Fitting a helical minibinder to a phage major tropism determinant domain

A surface that mixes exposed hydrocarbon with polar backbone asks two things of a binder: cover the greasy side chains, and replace the hydrogen bonds that the polar groups would otherwise make to water. The N-terminal domain-containing major tropism determinant protein of an uncultured Caudovirales phage posed this problem across a site built from a short helix, loops and strands. The starting binder, a 67-residue minibinder, faced it with its first two helices and the loop between them.

Target sequence: MSYNIEQANSGFLSLTAAGLAVGTNTGTFKTANTLAFTNNGIFKSKAATDNLTFSSGHTALAASQACLFGIWISAAGSIATTQGPIQAAGDPCPVPAAIANYTLVGLIKVTTSSSGAFTPGTTGLGASGVTAAYSDCMDMPGSAQ

Starting binder: SILERIMEQLIEQAPTLSPELLEQAARRLIRIMEAQDSDSSERIRNFLRKLAERNPGFKDFYDRFNQ

A model of the two together, with the target as the first chain:
Amino acid sequence: MSYNIEQANSGFLSLTAAGLAVGTNTGTFKTANTLAFTNNGIFKSKAATDNLTFSSGHTALAASQACLFGIWISAAGSIATTQGPIQAAGDPCPVPAAIANYTLVGLIKVTTSSSGAFTPGTTGLGASGVTAAYSDCMDMPGSAQ
Amino acid sequence: SILERIMEQLIEQAPTLSPELLEQAARRLIRIMEAQDSDSSERIRNFLRKLAERNPGFKDFYDRFNQ
Repeated sequence: MSYNIEQANSGFLSLTAAGLAVGTNTGTFKTANTLAFTNNGIFKSKAATDNLTFSSGHTALAASQACLFGIWISAAGSIATTQGPIQAAGDPCPVPAAIANYTLVGLIKVTTSSSGAFTPGTTGLGASGVTAAYSDCMDMPGSAQ
Repeated sequence: SILERIMEQLIEQAPTLSPELLEQAARRLIRIMEAQDSDSSERIRNFLRKLAERNPGFKDFYDRFNQ
């Protein structure tokens, strides 16, 4: 299962590590490196981009919770996010839903402490009580996580 | 095949990428090819040769791979 994304069976493949990290502006993330990827088998690239925002409509995390966010890129180079089911902190987080015709860039796992909270797009990924873990175009958690 | 299409696209675009990015992309595709077929070394070598022909900065990686 660790090679699910690396096995390019769909034509939507990230070829380089984007360098997902905390963004400069509060509530944002960034890609620190150029991303080379394919969309439906067609080569595309996207320069490193700061201050990327979460898509609207995600559910906020209360204290002691966690979830995965999928980071996706369109053929036009637009970034969008999907949110996986919220779990208790420490429990395995299921994989977020895919976006049709987008290529997976990576995952961000957000975990809140007993005194923390996280509102996607508003709360800083480096804020007190918030822990973010970044995974570039790699091992997606298997469905049986 | 979709993988062959991706390989062809990367060969076509090889002159537009830095050698460092091209190496990263090539390593990704090598791992995928090896995962799909344990007997893929000739296919991989031919792919890397074509990349090196199109991007001279990639030649060091190609030479190391053949060693």

All structures and changes in binding described here were computed, and none was measured. Each mutant was made from the best design so far, the incumbent, and compared with it. Substitutions always refer to the binder, and residues of the other chain are marked as the target's.

The first mutant was R28A, in helix 2, where the arginine had donated hydrogen bonds to the backbone of target I5 and S14. Compared with the incumbent, it produced looser predicted binding. Alanine packed against target L15 but could make no side-chain hydrogen bonds, and binder I2, R5 and I6 each lost some packing. The long arginine probably tethered helix 2 to the target's backbone in a way that also helped seat helix 1.

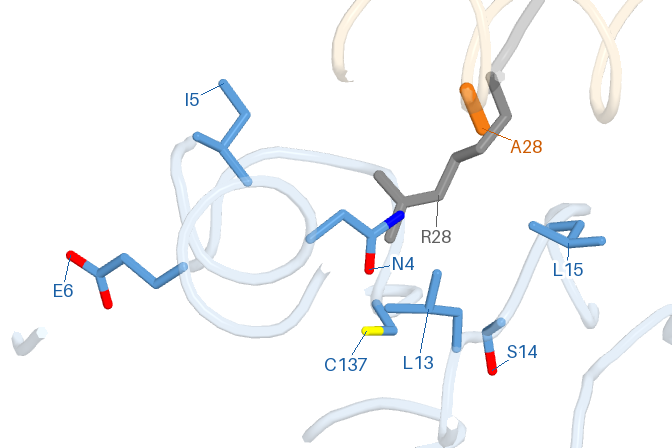
R28A beside target I5, S14 and L15, with the old side chain gray, the new one orange and target residues blue, as in all the close-ups. Throughout, dashed lines are the polar contacts of just the one model drawn; a bond that most other predictions lack is treated as absent in the text.

I2F+Q9E+R28S altered both helices. Binder I2 had rested on target N9 and S10, Q9 had lain against target I42 and F43 while bonding to the F43 backbone, and R28 had made the bonds just described. The modelled association deteriorated greatly. Phenylalanine spread onto target G11, N40 and G41, and serine found the backbone of target L15, but glutamate only grazed its strand and lost the hydrogen bond. Wider contact at position 2 apparently could not offset the other changes, though their shares could not be separated.

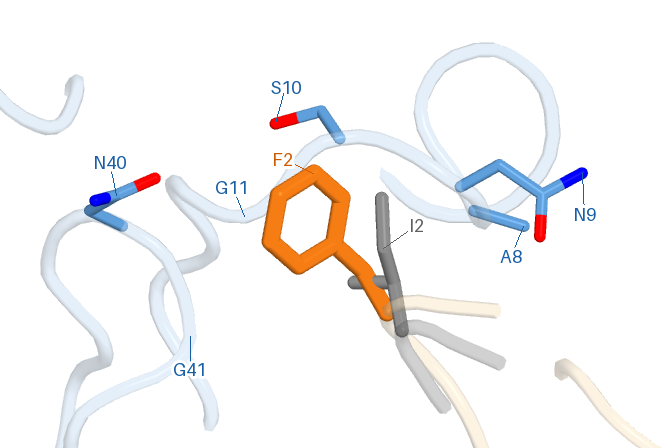
I2F with target N9, S10, G11, N40 and G41.

I2L exchanged the isoleucine on target N9 and S10 for its isomer. This seemed to diminish affinity in the prediction. Leucine kept only target S10, and binder L10 came away from target F43. Since the two side chains are equally large and similarly hydrophobic, the position of the branch was the likely cause.

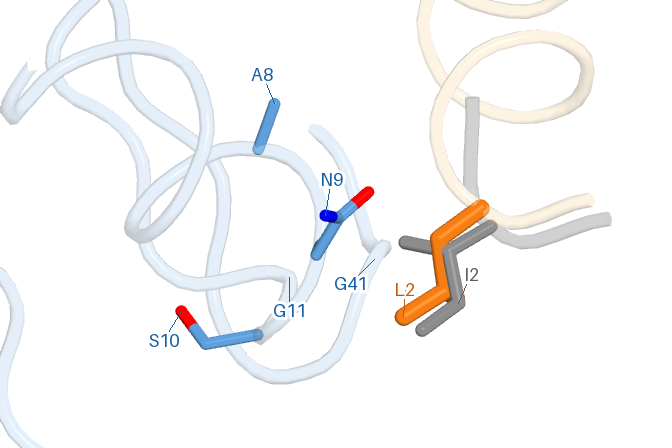
I2L with target A8, N9, S10 and G11.

A25S added a hydroxyl to a helix 2 alanine that had only brushed target L15 and T16. The predicted advantage went to the incumbent. Serine packed on target L15 and binder L21 reached target A36, while binder R5 left target G41 and Q9 lost its packing on target F43. In this background, the gain along helix 2 may have come at the expense of helix 1.

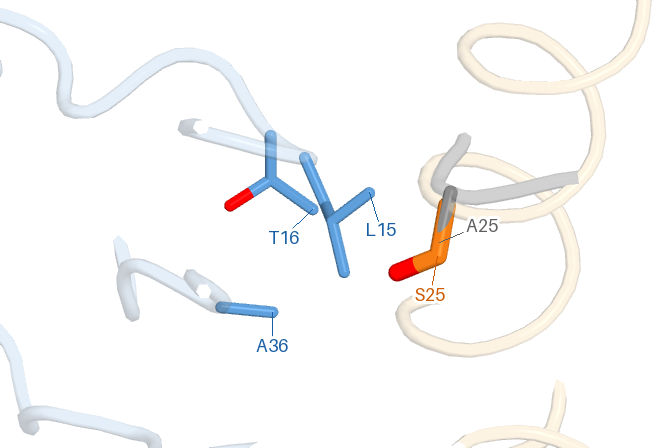
A25S with target L15, T16 and A36.

I6L+Q9M+L10Q rewrote the middle of helix 1. Binder I6 had sat against target L13 and T38, Q9 had followed the strand at target I42 and F43, and L10 had covered the F43 side chain. The variant was predicted to bind far worse. No reliable placement on the target emerged, so there were no new contacts to read. Removing a hydrogen-bonding amide while putting a polar group beside an aromatic ring plausibly mismatched the site.

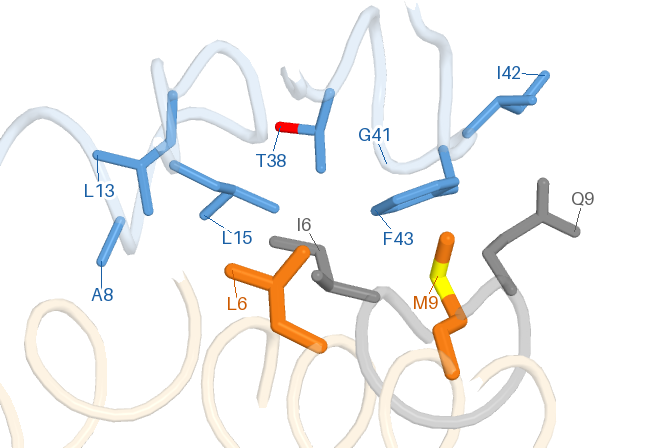
I6L and Q9M with target L13, T38, I42 and F43.

Q9W changed only the glutamine that lay on target I42 and F43 and bonded to the F43 backbone. It produced much looser computed binding than the incumbent. Again the binder could not be placed with confidence. A flexible amide can lie along an exposed strand and pair with its backbone, whereas a bulky, rigid indole probably could not do so here.

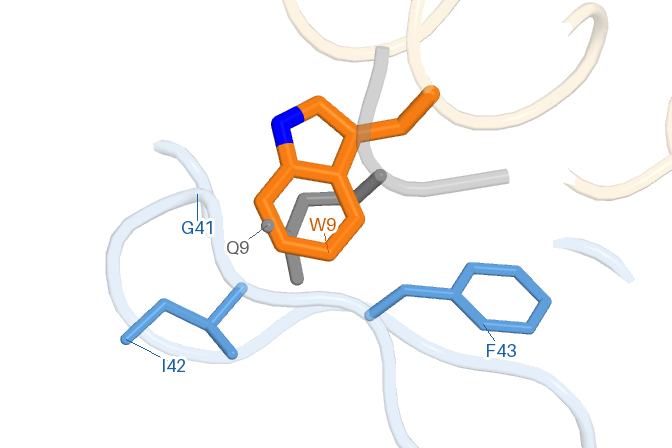
Q9W with target G41, I42 and F43.

Q24E put a charge on the helix 2 glutamine that packed on target T16 and bonded to the backbone of target A17. The modelled association seemed to improve, and this mutant became the incumbent. Glutamate kept both interactions, binder R28 gained a hydrogen bond to the backbone of target M138, and binder I2 let go of target S10. A carboxylate is a strong acceptor for a backbone NH, and one turn from R28 it may also have helped orient the arginine.

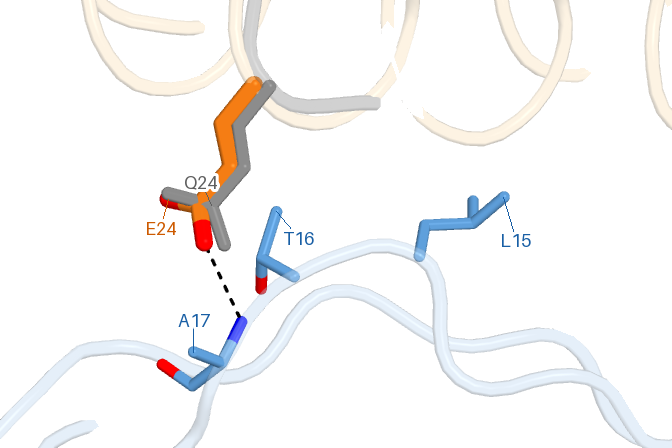
Q24E with target L15, T16 and A17.

With E24 carried forward, the next mutant was L10N+L17P+Q36L. Binder L10 and the loop residue L17 had both packed on target F43, while Q36 in helix 2 had lightly touched target I5 and N9. Predicted affinity fell sharply. The binder adopted a different pose, with proline against target F43, K44 and S45, asparagine lacking any stable contact, and L36 just reaching target Y3. Losing both leucines from the aromatic ring was a likely reason for the shift, although no substitution was tested alone.

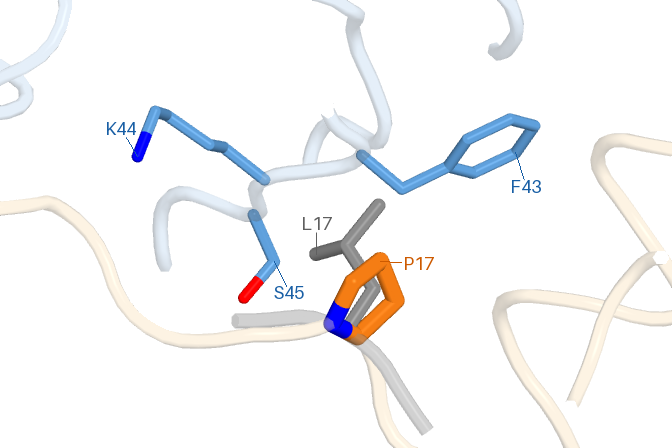
L17P with target F43, K44 and S45, the incumbent superimposed on the mutant's pose.

I2M+E8D+A25S followed. In the incumbent, I2 touched only target N9, E8 in helix 1 had no lasting contact, and A25 skimmed target L15 and T16. The computed comparison favored the variant, which became the incumbent with all three substitutions. Methionine reached across target N9, G11 and N40, serine packed on target L15, and D8 stayed clear of the interface. Binder L21 added target A36, and R28 bonded to target Q7. A flexible, unbranched chain may suit the polar turns around position 2, but the credit belonged to the set, especially as A25S alone had lost ground in the starting design.

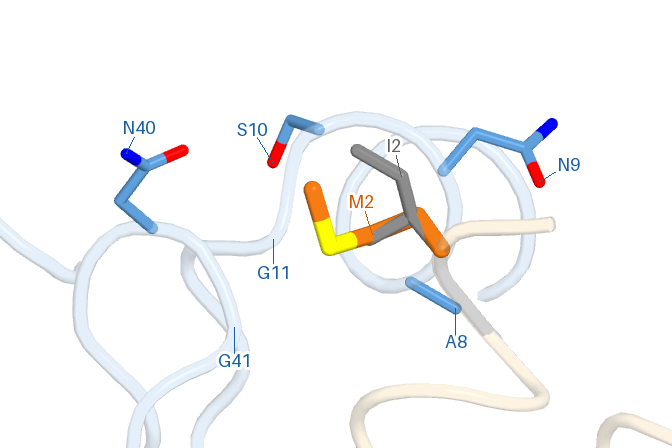
I2M with target N9, G11 and N40.

L17F enlarged the loop leucine that packed on target F43. The variant was predicted to bind much worse. The new ring made only glancing contact with target F43, binder M2 lost target N40, and I6 lost target L13, although Q9 gained a bond to the backbone of target G41. Bringing two aromatic residues together did not ensure good stacking, and the larger side chain may have displaced helix 1.

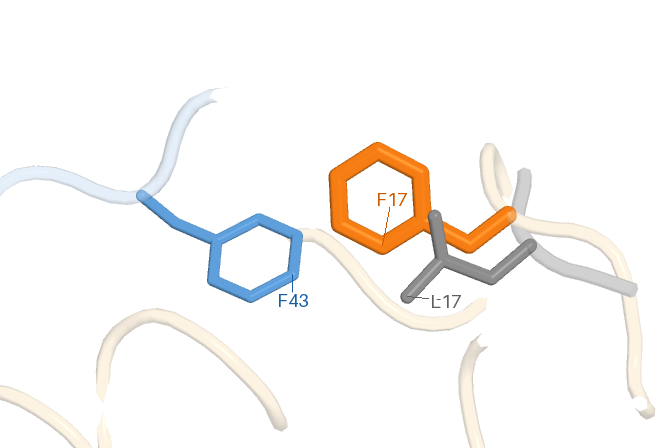
L17F with target F43.

Q13I replaced the helix 1 glutamine that also lay against target F43. Relative to the incumbent, it produced looser predicted binding. Isoleucine still packed on the ring, but binder I6 lost target A8 and L21 lost target T16. The local contacts did not explain this, though a side chain branched near the backbone may have fitted the helix less easily.

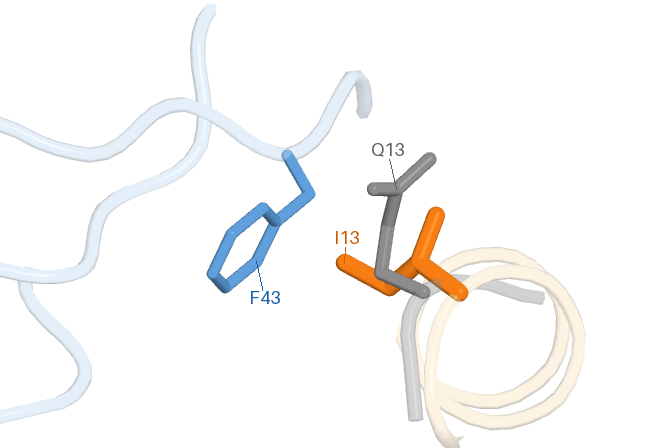
Q13I with target F43.

R5K+E24I+L29F changed R5, which lay over target G41 from helix 1, E24, which held target T16 and the A17 backbone, and L29, which packed on target L15 from helix 2. The computed association deteriorated severely. The model offered no dependable pose. Isoleucine could not accept the hydrogen bond and phenylalanine might have crowded the interface, but this mutant could not distinguish those possibilities.

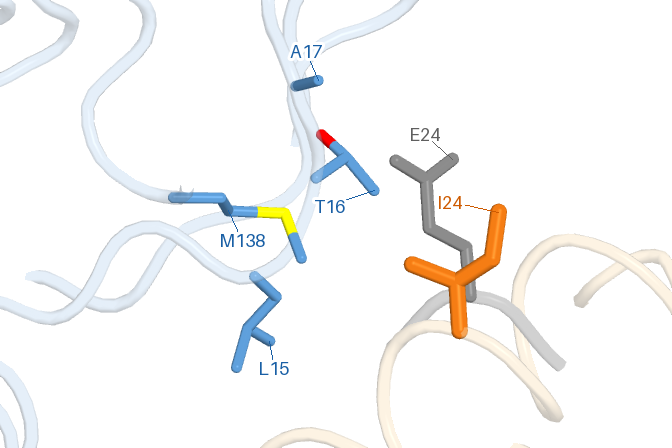
E24I with target L15, T16, A17 and M138.

Q9E+L17F+E24L altered Q9, on target I42 and the F43 backbone, L17, on the F43 ring, and E24, on target T16 and the A17 backbone. It seemed to diminish predicted affinity greatly. E9 and F17 packed on target F43 and L24 on target T16, but the hydrogen bonds at positions 9 and 24 were gone. Binder I6 moved from target A8 and L13 toward F43, and M2 lost target N40. L17F had been very costly alone, so the price of the missing bonds remained uncertain.

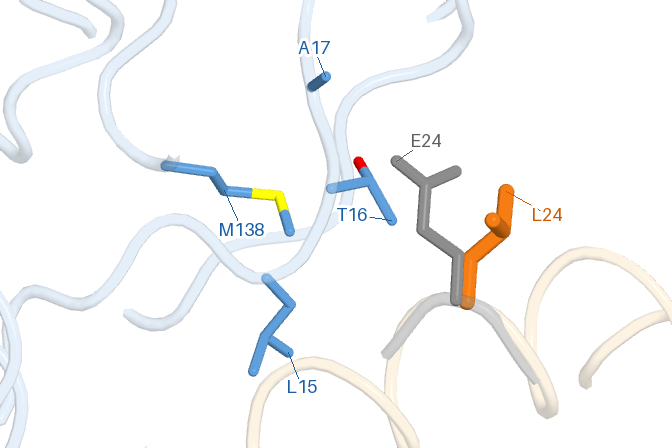
E24L with target L15, T16 and A17.

M2S+L21D+R28Y replaced M2, on target N9, G11 and N40, and L21, a helix 2 residue on target T16, T34 and A36. It also replaced R28, which by now bonded to target N4, Q7 and the S14 backbone and packed on target L15 and M138. The prediction gave the incumbent a large advantage. No trustworthy complex was obtained. Shortening one side chain, placing a charge against methyl-bearing residues and removing the guanidinium could each have contributed.

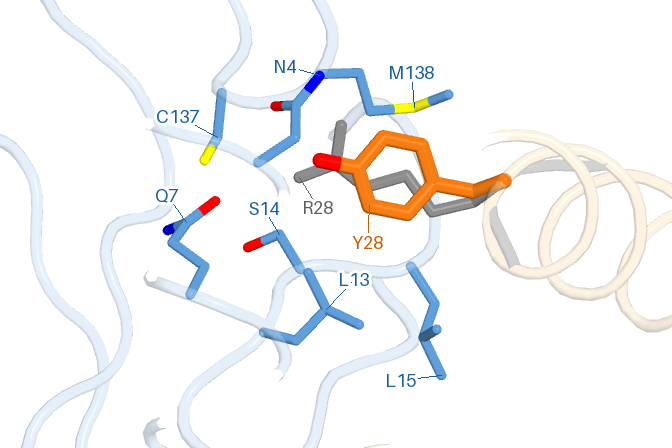
R28Y with target N4, Q7, S14, L15 and M138, the mutant superimposed on the incumbent's pose.

I6W+L21M+E24K changed I6, nestled against target A8, L13 and T38, along with L21 on target T16, T34 and A36 and E24 at target T16 and A17. The variant bound far worse in the calculation. Its position on the target was unresolved. Tryptophan was probably too large for the space at position 6, and lysine could not accept a bond from a backbone NH, but neither was examined separately.

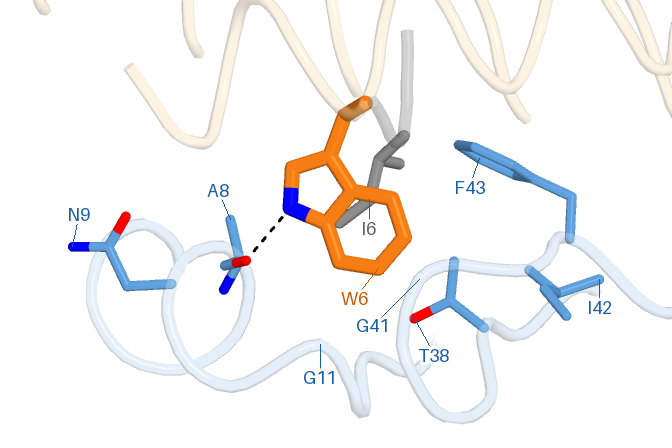
I6W with target A8, T38, G41 and F43.

Q13M+E24S+R28Y replaced the glutamine on target F43, the glutamate at target T16 and A17, and the arginine bonded to target N4, Q7 and S14. It produced much looser modelled binding than the incumbent. Methionine kept target F43, and serine kept target T16 without the bond to A17. Tyrosine bonded to target N4 and packed broadly, including on target L13, L15 and M138, but lost the bonds to Q7 and S14. Extra packing was apparently a poor exchange for these polar interactions.

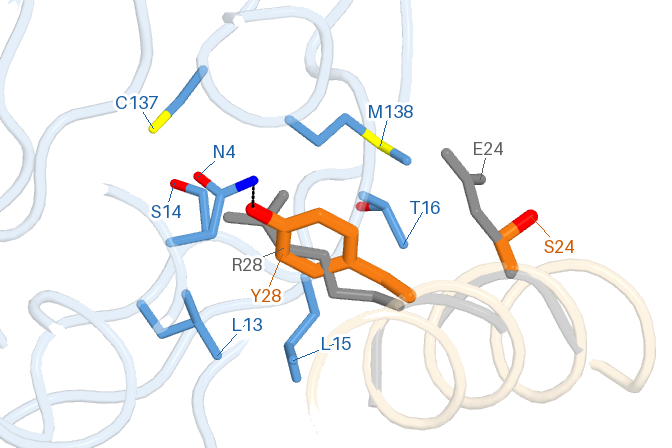
R28Y and E24S with target N4, S14, L15, T16 and M138.

L29F alone enlarged the leucine that packed on target L15. The predicted association deteriorated markedly. Phenylalanine still touched target L15, but binder I6 slipped off target A8 and L13 and onto G41. The ring probably pushed helix 1 out of its seat, and this substitution could by itself have accounted for the result of R5K+E24I+L29F.

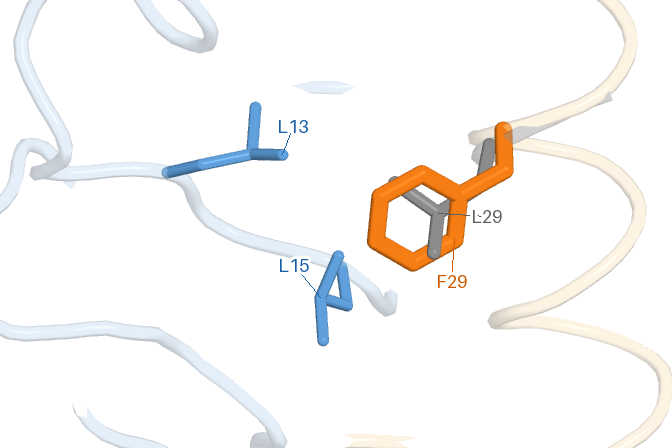
L29F with target L13 and L15.

The best design overall therefore carried I2M+E8D+Q24E+A25S. It was predicted to bind far better than the starting binder, with a confidently modelled interface.

Final binder: SMLERIMDQLIEQAPTLSPELLEESARRLIRIMEAQDSDSSERIRNFLRKLAERNPGFKDFYDRFNQ

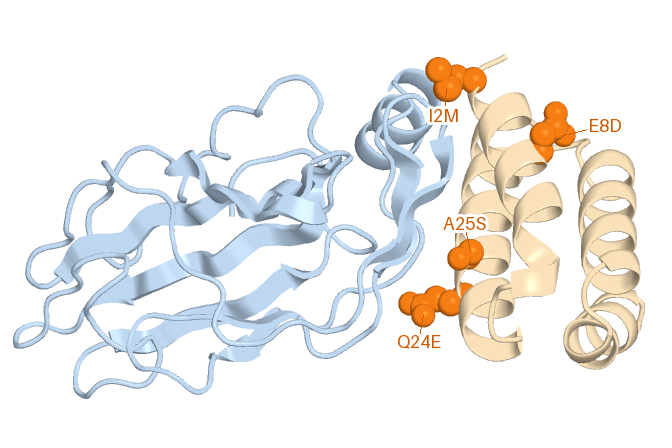
The whole final complex, with the target pale blue, the binder pale orange and the side chains that differ from the start as orange spheres.

The predictions favored moderately sized aliphatic side chains over the target's hydrophobic patches: binder I6 and I32 on target A8 and L13, L29 on target L15, L21 on target T16, T34 and A36, and L10 and L17, joined by Q13, around target F43. Among these they favored polar side chains able to reach the target's backbone, namely glutamine at 9 for target F43, glutamate at 24 for target A17, and arginine at 28 for target S14 as well as nearby N4 and Q7. Methionine at 2 and serine at 25 were favored only as a set with D8. The models argued against aromatic bulk at positions 9, 17 and 29, branching at 13 and truncation at 28. Less directly, they warned against polar replacements for the interface leucines and against giving up a backbone hydrogen bond for more packing.